Antibody Fv design against the fibronectin type-III domain of human myosin-binding protein H

Target sequence: PPSSIRLLDVWGCNAALQWTPPQDTGNTELLGYMVQKADKKTGQWFTVLERYHPTTCTISDLIIGNSYSFRVFSENLCGLSTSATVTKELAHIQKA

Starting Fv, with the heavy and light chains each numbered sequentially: VH: QVQLVQSGAEVKKPGASVKVSCKASGYTFTDYAIGWFRQAPGQGLEWIGDILPLFGVTNYNEIFKGKATMTADTSTNTAYMELSSLRSEDTAVYYCSRDGIGGLLAYWGQGTLVTVSS VL: DIQMTQRPDSLSASVGDRVTMSCKSSQSLYQSDVNINFLTWYQQKPGQPPKLLIYWASNRLSGVPDRFSGSGSGTDFTFTISSLQPEDIATYYCQNSLIDPLTFGQGTKVEIK

Modelled complex:
Amino acid sequence: PPSSIRLLDVWGCNAALQWTPPQDTGNTELLGYMVQKADKKTGQWFTVLERYHPTTCTISDLIIGNSYSFRVFSENLCGLSTSATVTKELAHIQKA
Amino acid sequence: QVQLVQSGAEVKKPGASVKVSCKASGYTFTDYAIGWFRQAPGQGLEWIGDILPLFGVTNYNEIFKGKATMTADTSTNTAYMELSSLRSEDTAVYYCSRDGIGGLLAYWGQGTLVTVSS
Amino acid sequence: DIQMTQRPDSLSASVGDRVTMSCKSSQSLYQSDVNINFLTWYQQKPGQPPKLLIYWASNRLSGVPDRFSGSGSGTDFTFTISSLQPEDIATYYCQNSLIDPLTFGQGTKVEIK
């Protein structure tokens, strides 16, 4: 999995994320990342980006009044990483 | 306001275990990870790991895997860190801290001195 | 793991002096996509937890006096106290806040002559 993930900022219905590549550089080519979000109320994870190559993104269209957690999987030739790196705090979407 | 209150000092013999608590108030406990750190006398800080209470997700520094166990009790807004198989080099002040947006560690507990002596 | 090295290990200065100290990381802490250096500075007085002063290399936390500043990029960072005050006696730590495990420098102890 990625070695870390950060929630950098929250504004309006948006959350900015940044993560670092996996520390294991030896065996297989990194094909991209999968980013998922979970609404605190349901706890269910939904994919928002697939085979995404950058290590930063802004997730938009989040619902006012909700709180979100995010996680990132790495993918190589062997498939998705068995675990994901989860943000260390929830993004609180509130009216500005 | 955000407050982290840790349990009191402990004196233990080698081979014993210790469980340090960190009671949180002034914010939504489930939504922010609690990080754990230690500082041996006259030394700098070492990161042990963190736990996000909402999901119980833990991240451990590799050197503490098998040694430290972190848990969180959302009914009491309390995080715990247990060290097993204590040795004299585990003598240190142990701190909890709350993670914030951008990776900022602005809120810390007062520290818990754990002394391991034979 | 990112190793953090601080210099000097200790220093003594007079009240009013300009004080500088350095922090070097074994890997770059700069992320160009967001233009952020993930380096944090703390002050710690005996018997107290660390106090965050500077985040993202150069941003002062609200309530931190102007005399404290941070600069640098990549692997080389500097922390400055522009006019040393008696209450600034403490040990100062830099911290990698980019990649877990979070790692700290060994600290620079500041004393008054």

Every structure and binding outcome described here was computed, and none was measured.

1. The first mutant carried heavy-chain I101->V in CDR-H3, where the isoleucine lay against the target's L7 and L8. The predicted outcome for engagement of the target was a large loss. The mutant could not be placed on the target with any confidence, so there were no new contacts to inspect. Valine is only one carbon smaller, and the starting contacts did not explain why so modest a change cost so much. The starting design remained the current lead.

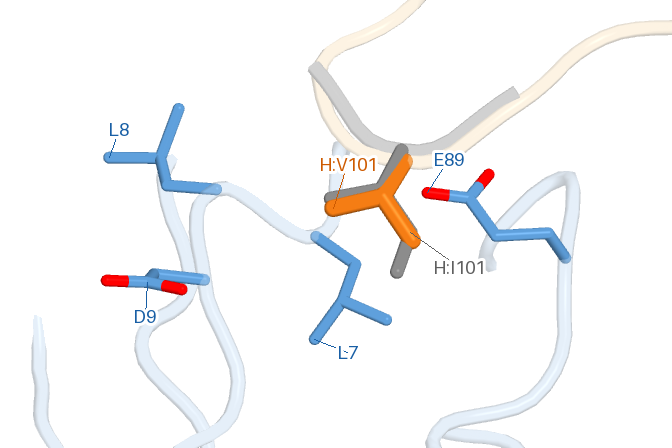
Heavy-chain I101->V beside target L7, L8, D9 and E89, with the old side chain in gray, the new one in orange and target residues in blue. Only one of the repeated predictions is pictured each time, with dashes for its possible hydrogen bonds; the description keeps to bonds found in a majority of the models.

2. Heavy-chain D99->Y replaced a CDR-H3 aspartate that rested against the target's K88 but also sat close to its negatively charged E89. Predicted affinity after the swap improved. The tyrosine kept the contact with K88 and added a hydrogen bond to it. The gain probably came in part from removing an acid from the neighborhood of another acid, while an aromatic ring is also a good partner for the long aliphatic stem of a lysine. This mutant became the current lead.

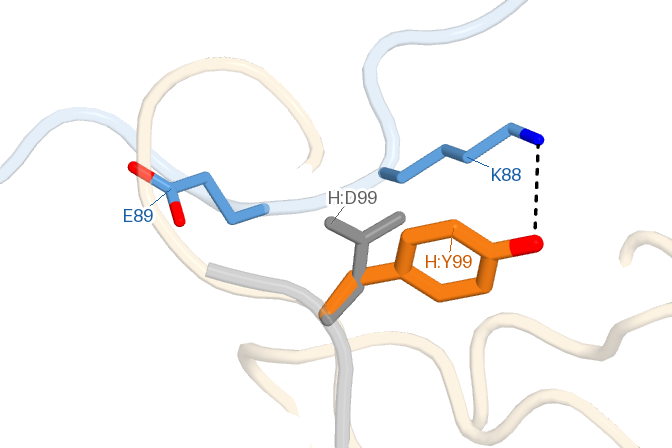
Heavy-chain D99->Y with target K88 and E89.

3. Two CDR-H2 swaps came together, heavy-chain D50->K and L52->T. D50 formed a salt bridge with the target's K88, whereas L52 only grazed target S69, V86, T87 and K88. Carrying both, the binder was predicted to be severely impaired relative to the current lead, and no reliable binding mode emerged. The charge reversal was the natural suspect, since it would put a lysine opposite a lysine where an ion pair had been, but its effect could not be separated from that of the threonine. Neither swap was kept.

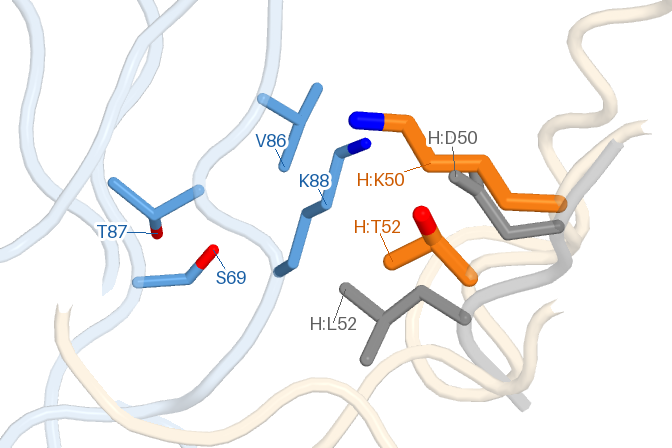
Heavy-chain D50->K and L52->T, overlaid on the earlier design's pose, with target S69, V86, T87 and K88.

4. The next swap was heavy-chain I101->H. In the current lead, the isoleucine touched the target's L7, L8, D9 and E89, and made a hydrogen bond to E89 through its backbone. With histidine in place, binding was predicted to be enhanced, and the swap was carried forward. The histidine itself only brushed target E89, and the backbone hydrogen bond to that residue now came from neighboring heavy-chain G102. Target K88 lost both its hydrogen bond with heavy-chain Y99 and its salt bridge with light-chain D100. The loop may have settled differently, but these contacts did not account for the gain. They did suggest that hydrophobic contact from position 101 was dispensable, so its loss alone was unlikely to explain the valine result.

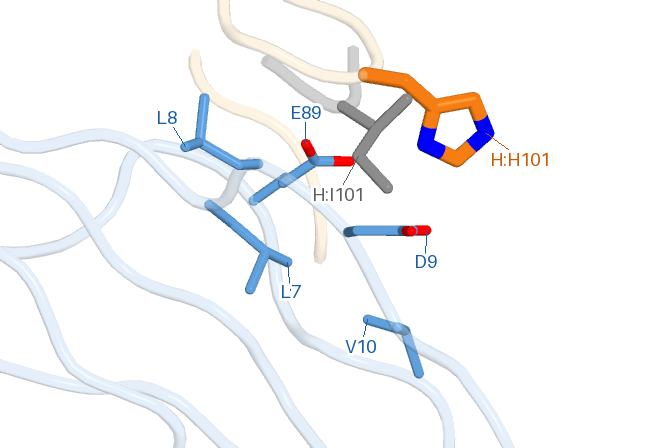
Heavy-chain I101->H with target L7, L8, D9, V10 and E89.

5. This mutant combined heavy-chain A33->M with light-chain F38->K and L98->F. A33, in CDR-H1, sat against the target's K88 and shared a backbone-to-backbone hydrogen bond with it. F38, in CDR-L1, contacted target R6 and Q18, while L98, in CDR-L3, lay on target T20 and hydrogen-bonded through its backbone to target S4 and R6. The modelled result was a heavy loss of engagement, with no dependable placement of the Fv. Larger side chains at 33 and 98 might have pushed apart closely paired backbones, and a lysine at 38 would have faced a positively charged arginine. Any of these could have been responsible, and all were dropped.

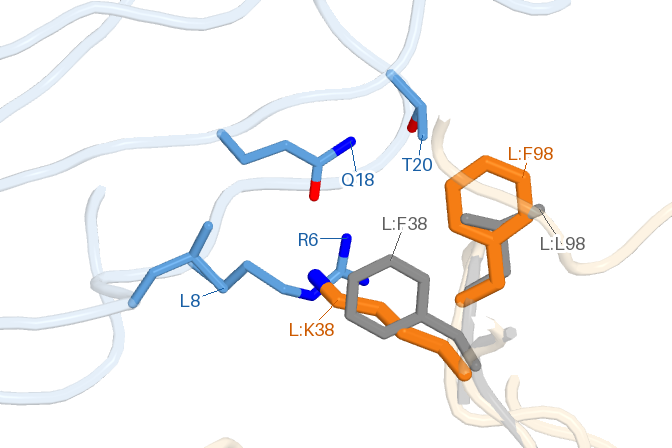
Light-chain L98->F and F38->K, overlaid on the earlier design's pose, with target R6, L8, Q18 and T20.

6. Heavy-chain D50->E, Y99->M and G100->V were introduced together. D50 held the salt bridge to the target's K88, Y99 lay against the same lysine, and G100 made glancing contact with target E89. Predicted affinity fell sharply, and the position of the Fv became uncertain. Glutamate preserved the charge but may have been too long for the ion pair, methionine removed the ring beside K88, and valine may have restricted a loop conformation open to glycine. The mutant did not distinguish among these possibilities, and the current lead stood.

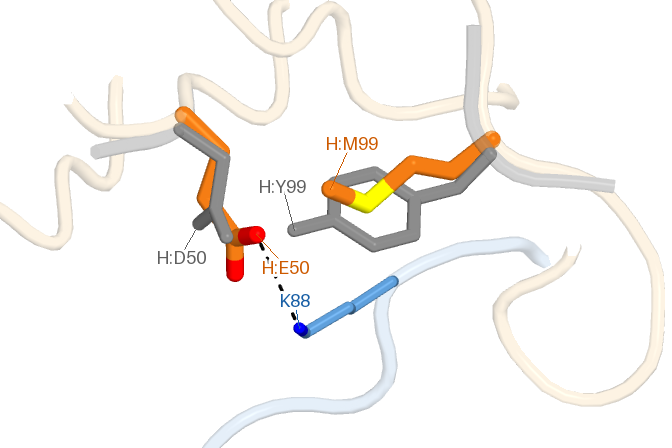
Heavy-chain D50->E and Y99->M with target K88.

7. Light-chain D100->K reversed a charge in CDR-L3. The aspartate made a backbone-to-backbone hydrogen bond with the target's S3, and in earlier models had formed a salt bridge with target K88. Relative to the current lead, this binder was computed to be badly impaired, and it had no well-defined position on the target. A lysine could in principle make the same backbone bond, so the side chain was the likelier cause, perhaps because it brought positive charge near K88. The aspartate was retained.

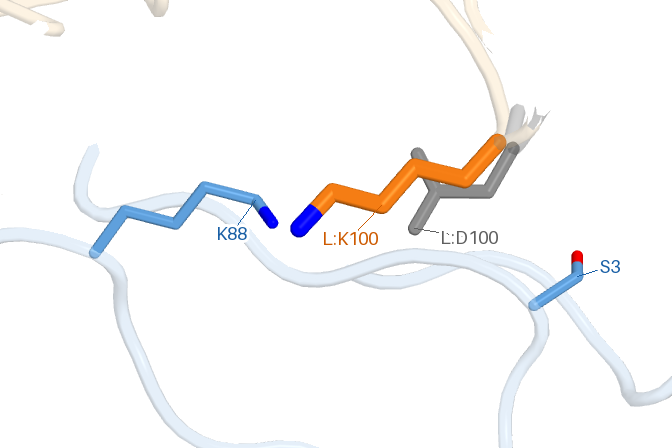
Light-chain D100->K, overlaid on the earlier design's pose, with target S3 and K88.

8. Heavy-chain T30->A removed the hydroxyl from a CDR-H1 threonine that hydrogen-bonded to the target's K40. With the swap applied, predicted binding was about the same. The alanine made no consistent contact with the target, so the hydrogen bond seemed to be worth little, perhaps because heavy-chain D31 already paired with that lysine. The current lead kept its threonine.

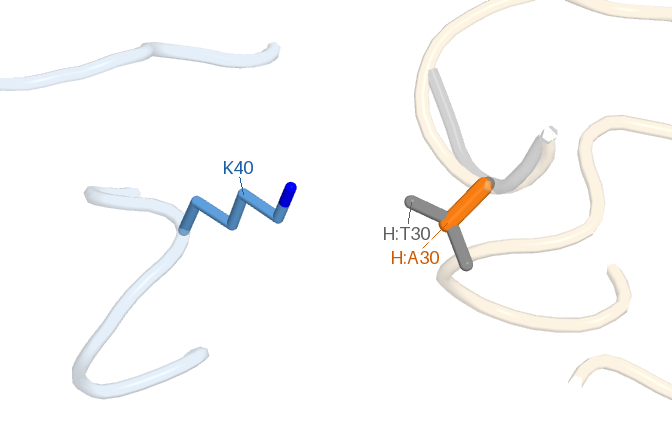
Heavy-chain T30->A with target K40.

9. The next mutant paired heavy-chain Y32->R with heavy-chain G102->M. Y32, in CDR-H1, lay against the target's E89 and hydrogen-bonded to its H92, and G102, in CDR-H3, made backbone hydrogen bonds to target L7 and E89. The predicted effect on engagement was an improvement. The arginine formed a salt bridge with E89 in place of the tyrosine's contacts. The methionine kept the backbone bond to E89, lost the one to L7, and laid its side chain on target L8. Contact with target Q18 also passed from light-chain V34 and F38 to light-chain D33. A positive charge by the glutamate and a hydrophobic group by the leucine were both plausible gains, though neither was tested alone. Both went into the current lead.

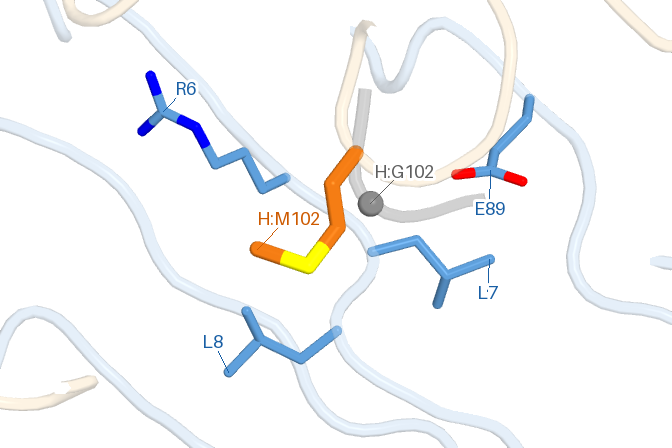
Heavy-chain G102->M with target R6, L7, L8 and E89.

10. Heavy-chain L54->F, F55->L and V57->I all fell in CDR-H2. L54 touched the target's K40 and L90, F55 covered target A38, G43, W45 and S69, and V57 met target V86. Affinity was predicted to rise, and this mutant took over as the current lead. F54 kept K40 and L90 and extended to A38, G43 and S69, while L55 stayed on G43 and W45, and I57 on V86. Heavy-chain D31 also gained a hydrogen bond to target H92. In effect the aromatic ring had moved one position along the loop, where it seemed to cover this surface better, although the credit belonged to the swaps as a group.

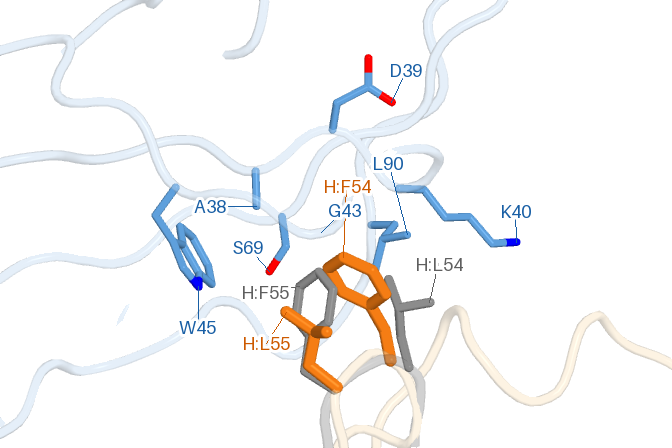
Heavy-chain L54->F and F55->L with target A38, K40, G43, W45, S69 and L90.

11. Heavy-chain D31->Y and G100->H were combined with light-chain I99->Y. D31 formed a salt bridge with the target's K40, a backbone-to-backbone hydrogen bond with its L90 and a hydrogen bond with its H92, and fitted against both of the latter. G100 skimmed target E89, and I99, in CDR-L3, contacted target S3, T20 and Q23. The binder was predicted to be far weaker than the current lead, and no trustworthy complex was obtained. Each swap added a ring where a smaller residue had been, and the one at 31 also removed a charge partner for K40, so crowding and lost complementarity were both possible causes. None was kept.

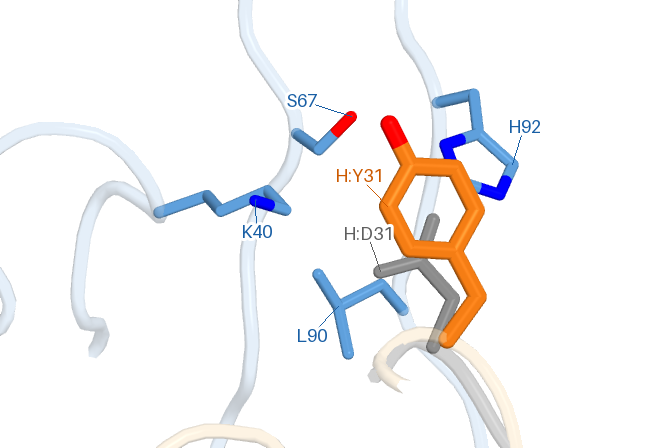
Heavy-chain D31->Y with target K40, S67, L90 and H92.

12. Light-chain D100->N exchanged an acid for its neutral amide. At this stage the aspartate made a backbone-to-backbone hydrogen bond with the target's S3 and another backbone-mediated hydrogen bond with target Q23. Predicted binding was reduced, and the swap was not adopted. The asparagine kept the bond to S3 but not the one to Q23. With lysine having cost a great deal and asparagine less, the position appeared to prefer negative charge, possibly through longer-range attraction to target K88 even without a direct salt bridge.

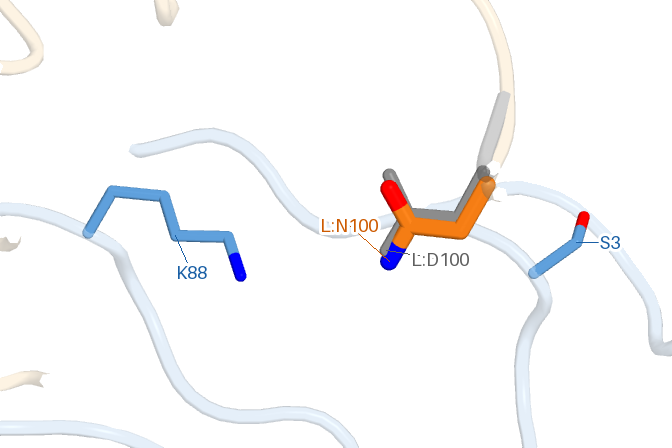
Light-chain D100->N with target S3 and K88.

13. This mutant carried heavy-chain L52->I and L55->S along with light-chain F38->L. L52 rested on the target's L90, L55 on its G43 and W45, and F38 on its R6. The computed outcome was a loss of engagement. I52 touched target V86 instead of L90, S55 made no lasting contact, and L38 still reached R6. Heavy-chain F54 also came away from target A38 and G43, and heavy-chain D31 no longer nestled against L90. The likeliest reading was that hydrophobic coverage by CDR-H2 had loosened, though the light-chain swap may have contributed. The current lead was unchanged.

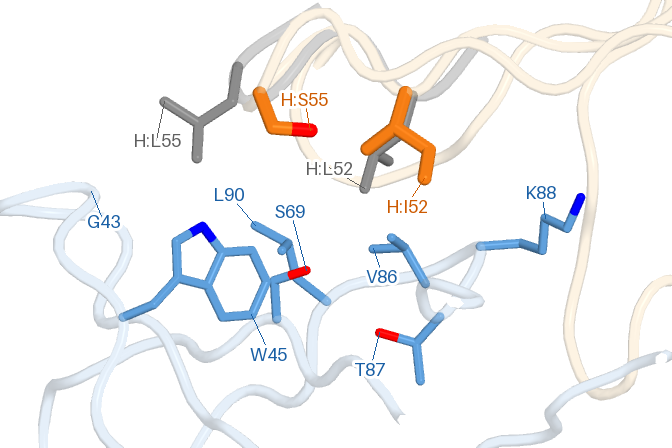
Heavy-chain L52->I and L55->S with target G43, W45, S69, V86 and L90.

14. Light-chain F38->D put an acid in place of the ring that lay against the target's R6. Modelled affinity after the swap was lower. The aspartate did form a salt bridge with R6, but light-chain L98 lost its backbone hydrogen bond to that arginine, and light-chain D33 lost contact with target Q18. The ring may have held the arginine in a position that suited the surrounding loops, and the ion pair apparently did not compensate for its removal. The phenylalanine stayed.

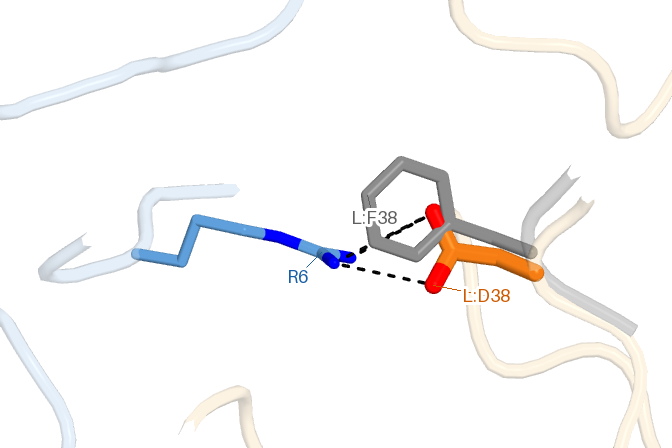
Light-chain F38->D with target R6.

15. Heavy-chain T30->Y and F54->Q were made together with light-chain D33->H. T30 hydrogen-bonded to the target's K40, F54 spread over target A38, K40, G43, S69 and L90, and D33, in CDR-L1, touched target Q18 and T56. Against the current lead, the binder was predicted to be greatly impaired, and the swaps were discarded. Y30 leaned on K40, Q54 kept K40 and L90 and hydrogen-bonded to S69 but left A38 and G43, and H33 retained only T56. Heavy-chain D31 lost its salt bridge to K40 and its close fit against L90. Since alanine had been tolerated at 30, the missing threonine hydrogen bond was an unlikely cause. Disturbance of D31 and loss of the ring at 54 were better candidates, but neither was isolated.

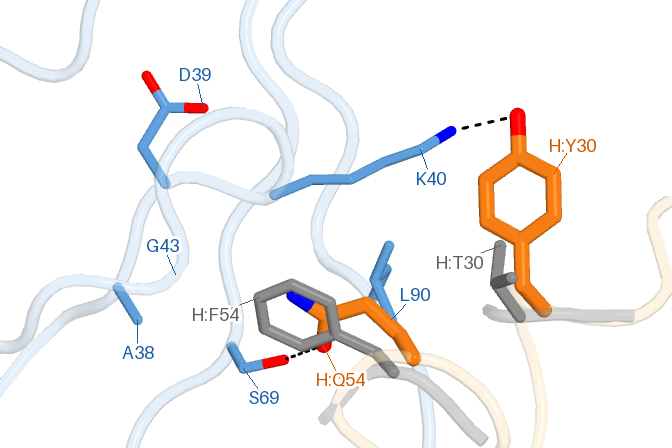
Heavy-chain F54->Q and T30->Y with target A38, K40, G43, S69 and L90.

16. Heavy-chain T28->E changed a CDR-H1 threonine that lay just within reach of the target's K40. With the glutamate in place, binding was expected to be essentially maintained. The new side chain was just as marginal a contact and formed no salt bridge, presumably because the position was too peripheral for its charge to matter. The swap was not carried forward.

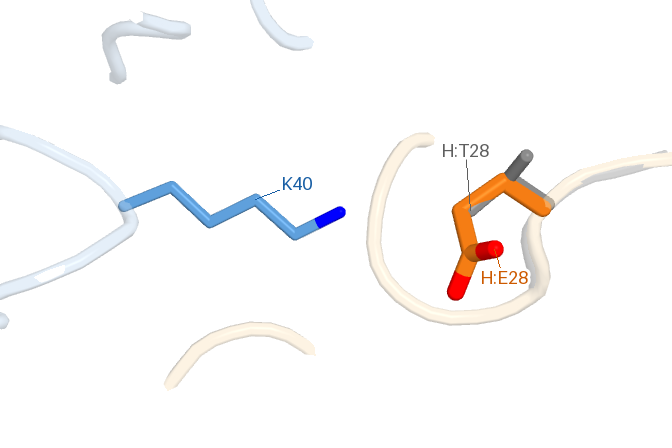
Heavy-chain T28->E with target K40.

17. Heavy-chain D31->N, F54->Y and M102->H were tried together. D31 held the salt bridge to the target's K40 and engaged its L90 and H92, F54 covered target A38, K40, G43, S69 and L90, and M102 lay on target L8 with a backbone hydrogen bond to target E89. The predicted outcome was a large loss. N31 kept L90, but made only a hydrogen bond to K40 and no longer met H92. Y54 hydrogen-bonded to the backbone of target D39, K40 and G43 and still touched K40 and L90, but gave up A38 and S69. H102 reproduced the methionine's contacts. Elsewhere, heavy-chain L55 left target G43 and light-chain D33 left target Q18. The new hydrogen bonds seemed a poor exchange for the salt bridge and the nonpolar fit, although the blame could not be assigned to one swap.

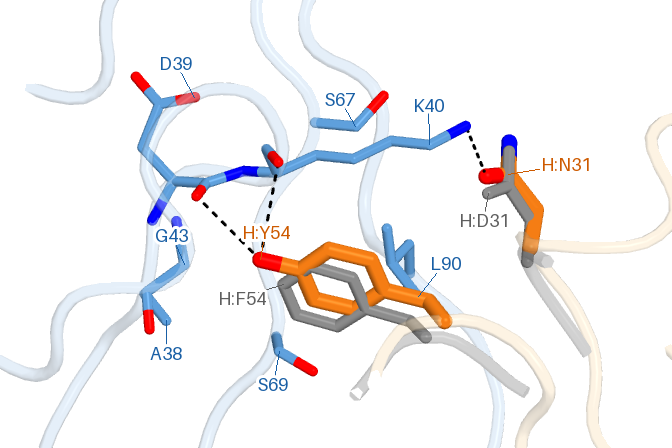
Heavy-chain F54->Y and D31->N with target A38, D39, K40, G43, S69 and L90.

The best design overall was the tenth mutant, which had a confidently modelled interface and was predicted to bind far better than the starting Fv. It carried heavy-chain Y32->R, L54->F, F55->L, V57->I, D99->Y, I101->H and G102->M, with the light chain unaltered.

Final sequence: VH: QVQLVQSGAEVKKPGASVKVSCKASGYTFTDRAIGWFRQAPGQGLEWIGDILPFLGITNYNEIFKGKATMTADTSTNTAYMELSSLRSEDTAVYYCSRYGHMGLLAYWGQGTLVTVSS VL: DIQMTQRPDSLSASVGDRVTMSCKSSQSLYQSDVNINFLTWYQQKPGQPPKLLIYWASNRLSGVPDRFSGSGSGTDFTFTISSLQPEDIATYYCQNSLIDPLTFGQGTKVEIK

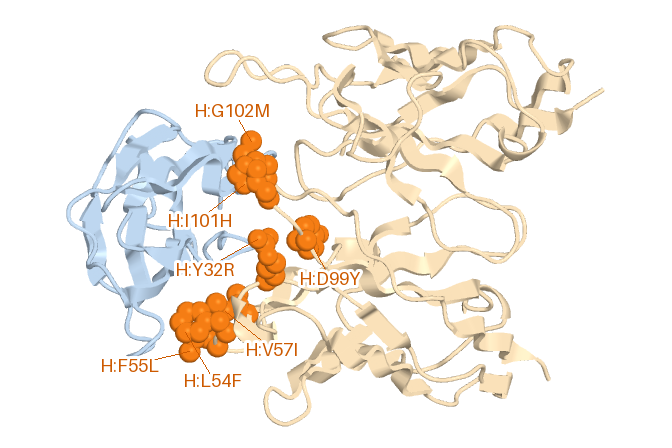
The whole final complex, with the target in pale blue, the binder in pale orange and the side chains that differ from the start as orange spheres.

The predictions favored a heavy chain that matched the charges on the target's loops: aspartate at 31 for target K40, arginine at 32 for target E89 and aspartate at 50 for target K88. Beside K88 they favored tyrosine over aspartate at heavy-chain 99, with alanine retained at 33, where the backbones paired. The target surface running from A38, G43 and W45 to V86 and L90 was best covered by hydrophobic side chains, namely heavy-chain L52, F54, L55 and I57. In CDR-H3, histidine did best at 101 for reasons the contacts left unclear, and methionine at 102 reached target L8. Many of these preferences came from combined swaps and were correspondingly less certain.

On the light chain, the predictions favored phenylalanine at 38 against target R6 and aspartate at 100, with CDR-L3 keeping its backbone hydrogen bonds to target S3, S4 and R6. They argued against valine at heavy-chain 101 and against neutralizing or reversing the charge at light-chain 100. More tentatively, they disfavored altering heavy-chain D31 or D50, adding bulk at heavy-chain 33 or 100, and placing polar groups at heavy-chain 54 or 55. Single swaps at heavy-chain 28 and 30 made little difference, and a new salt bridge or hydrogen bond brought no predicted benefit when it displaced contacts that already fitted.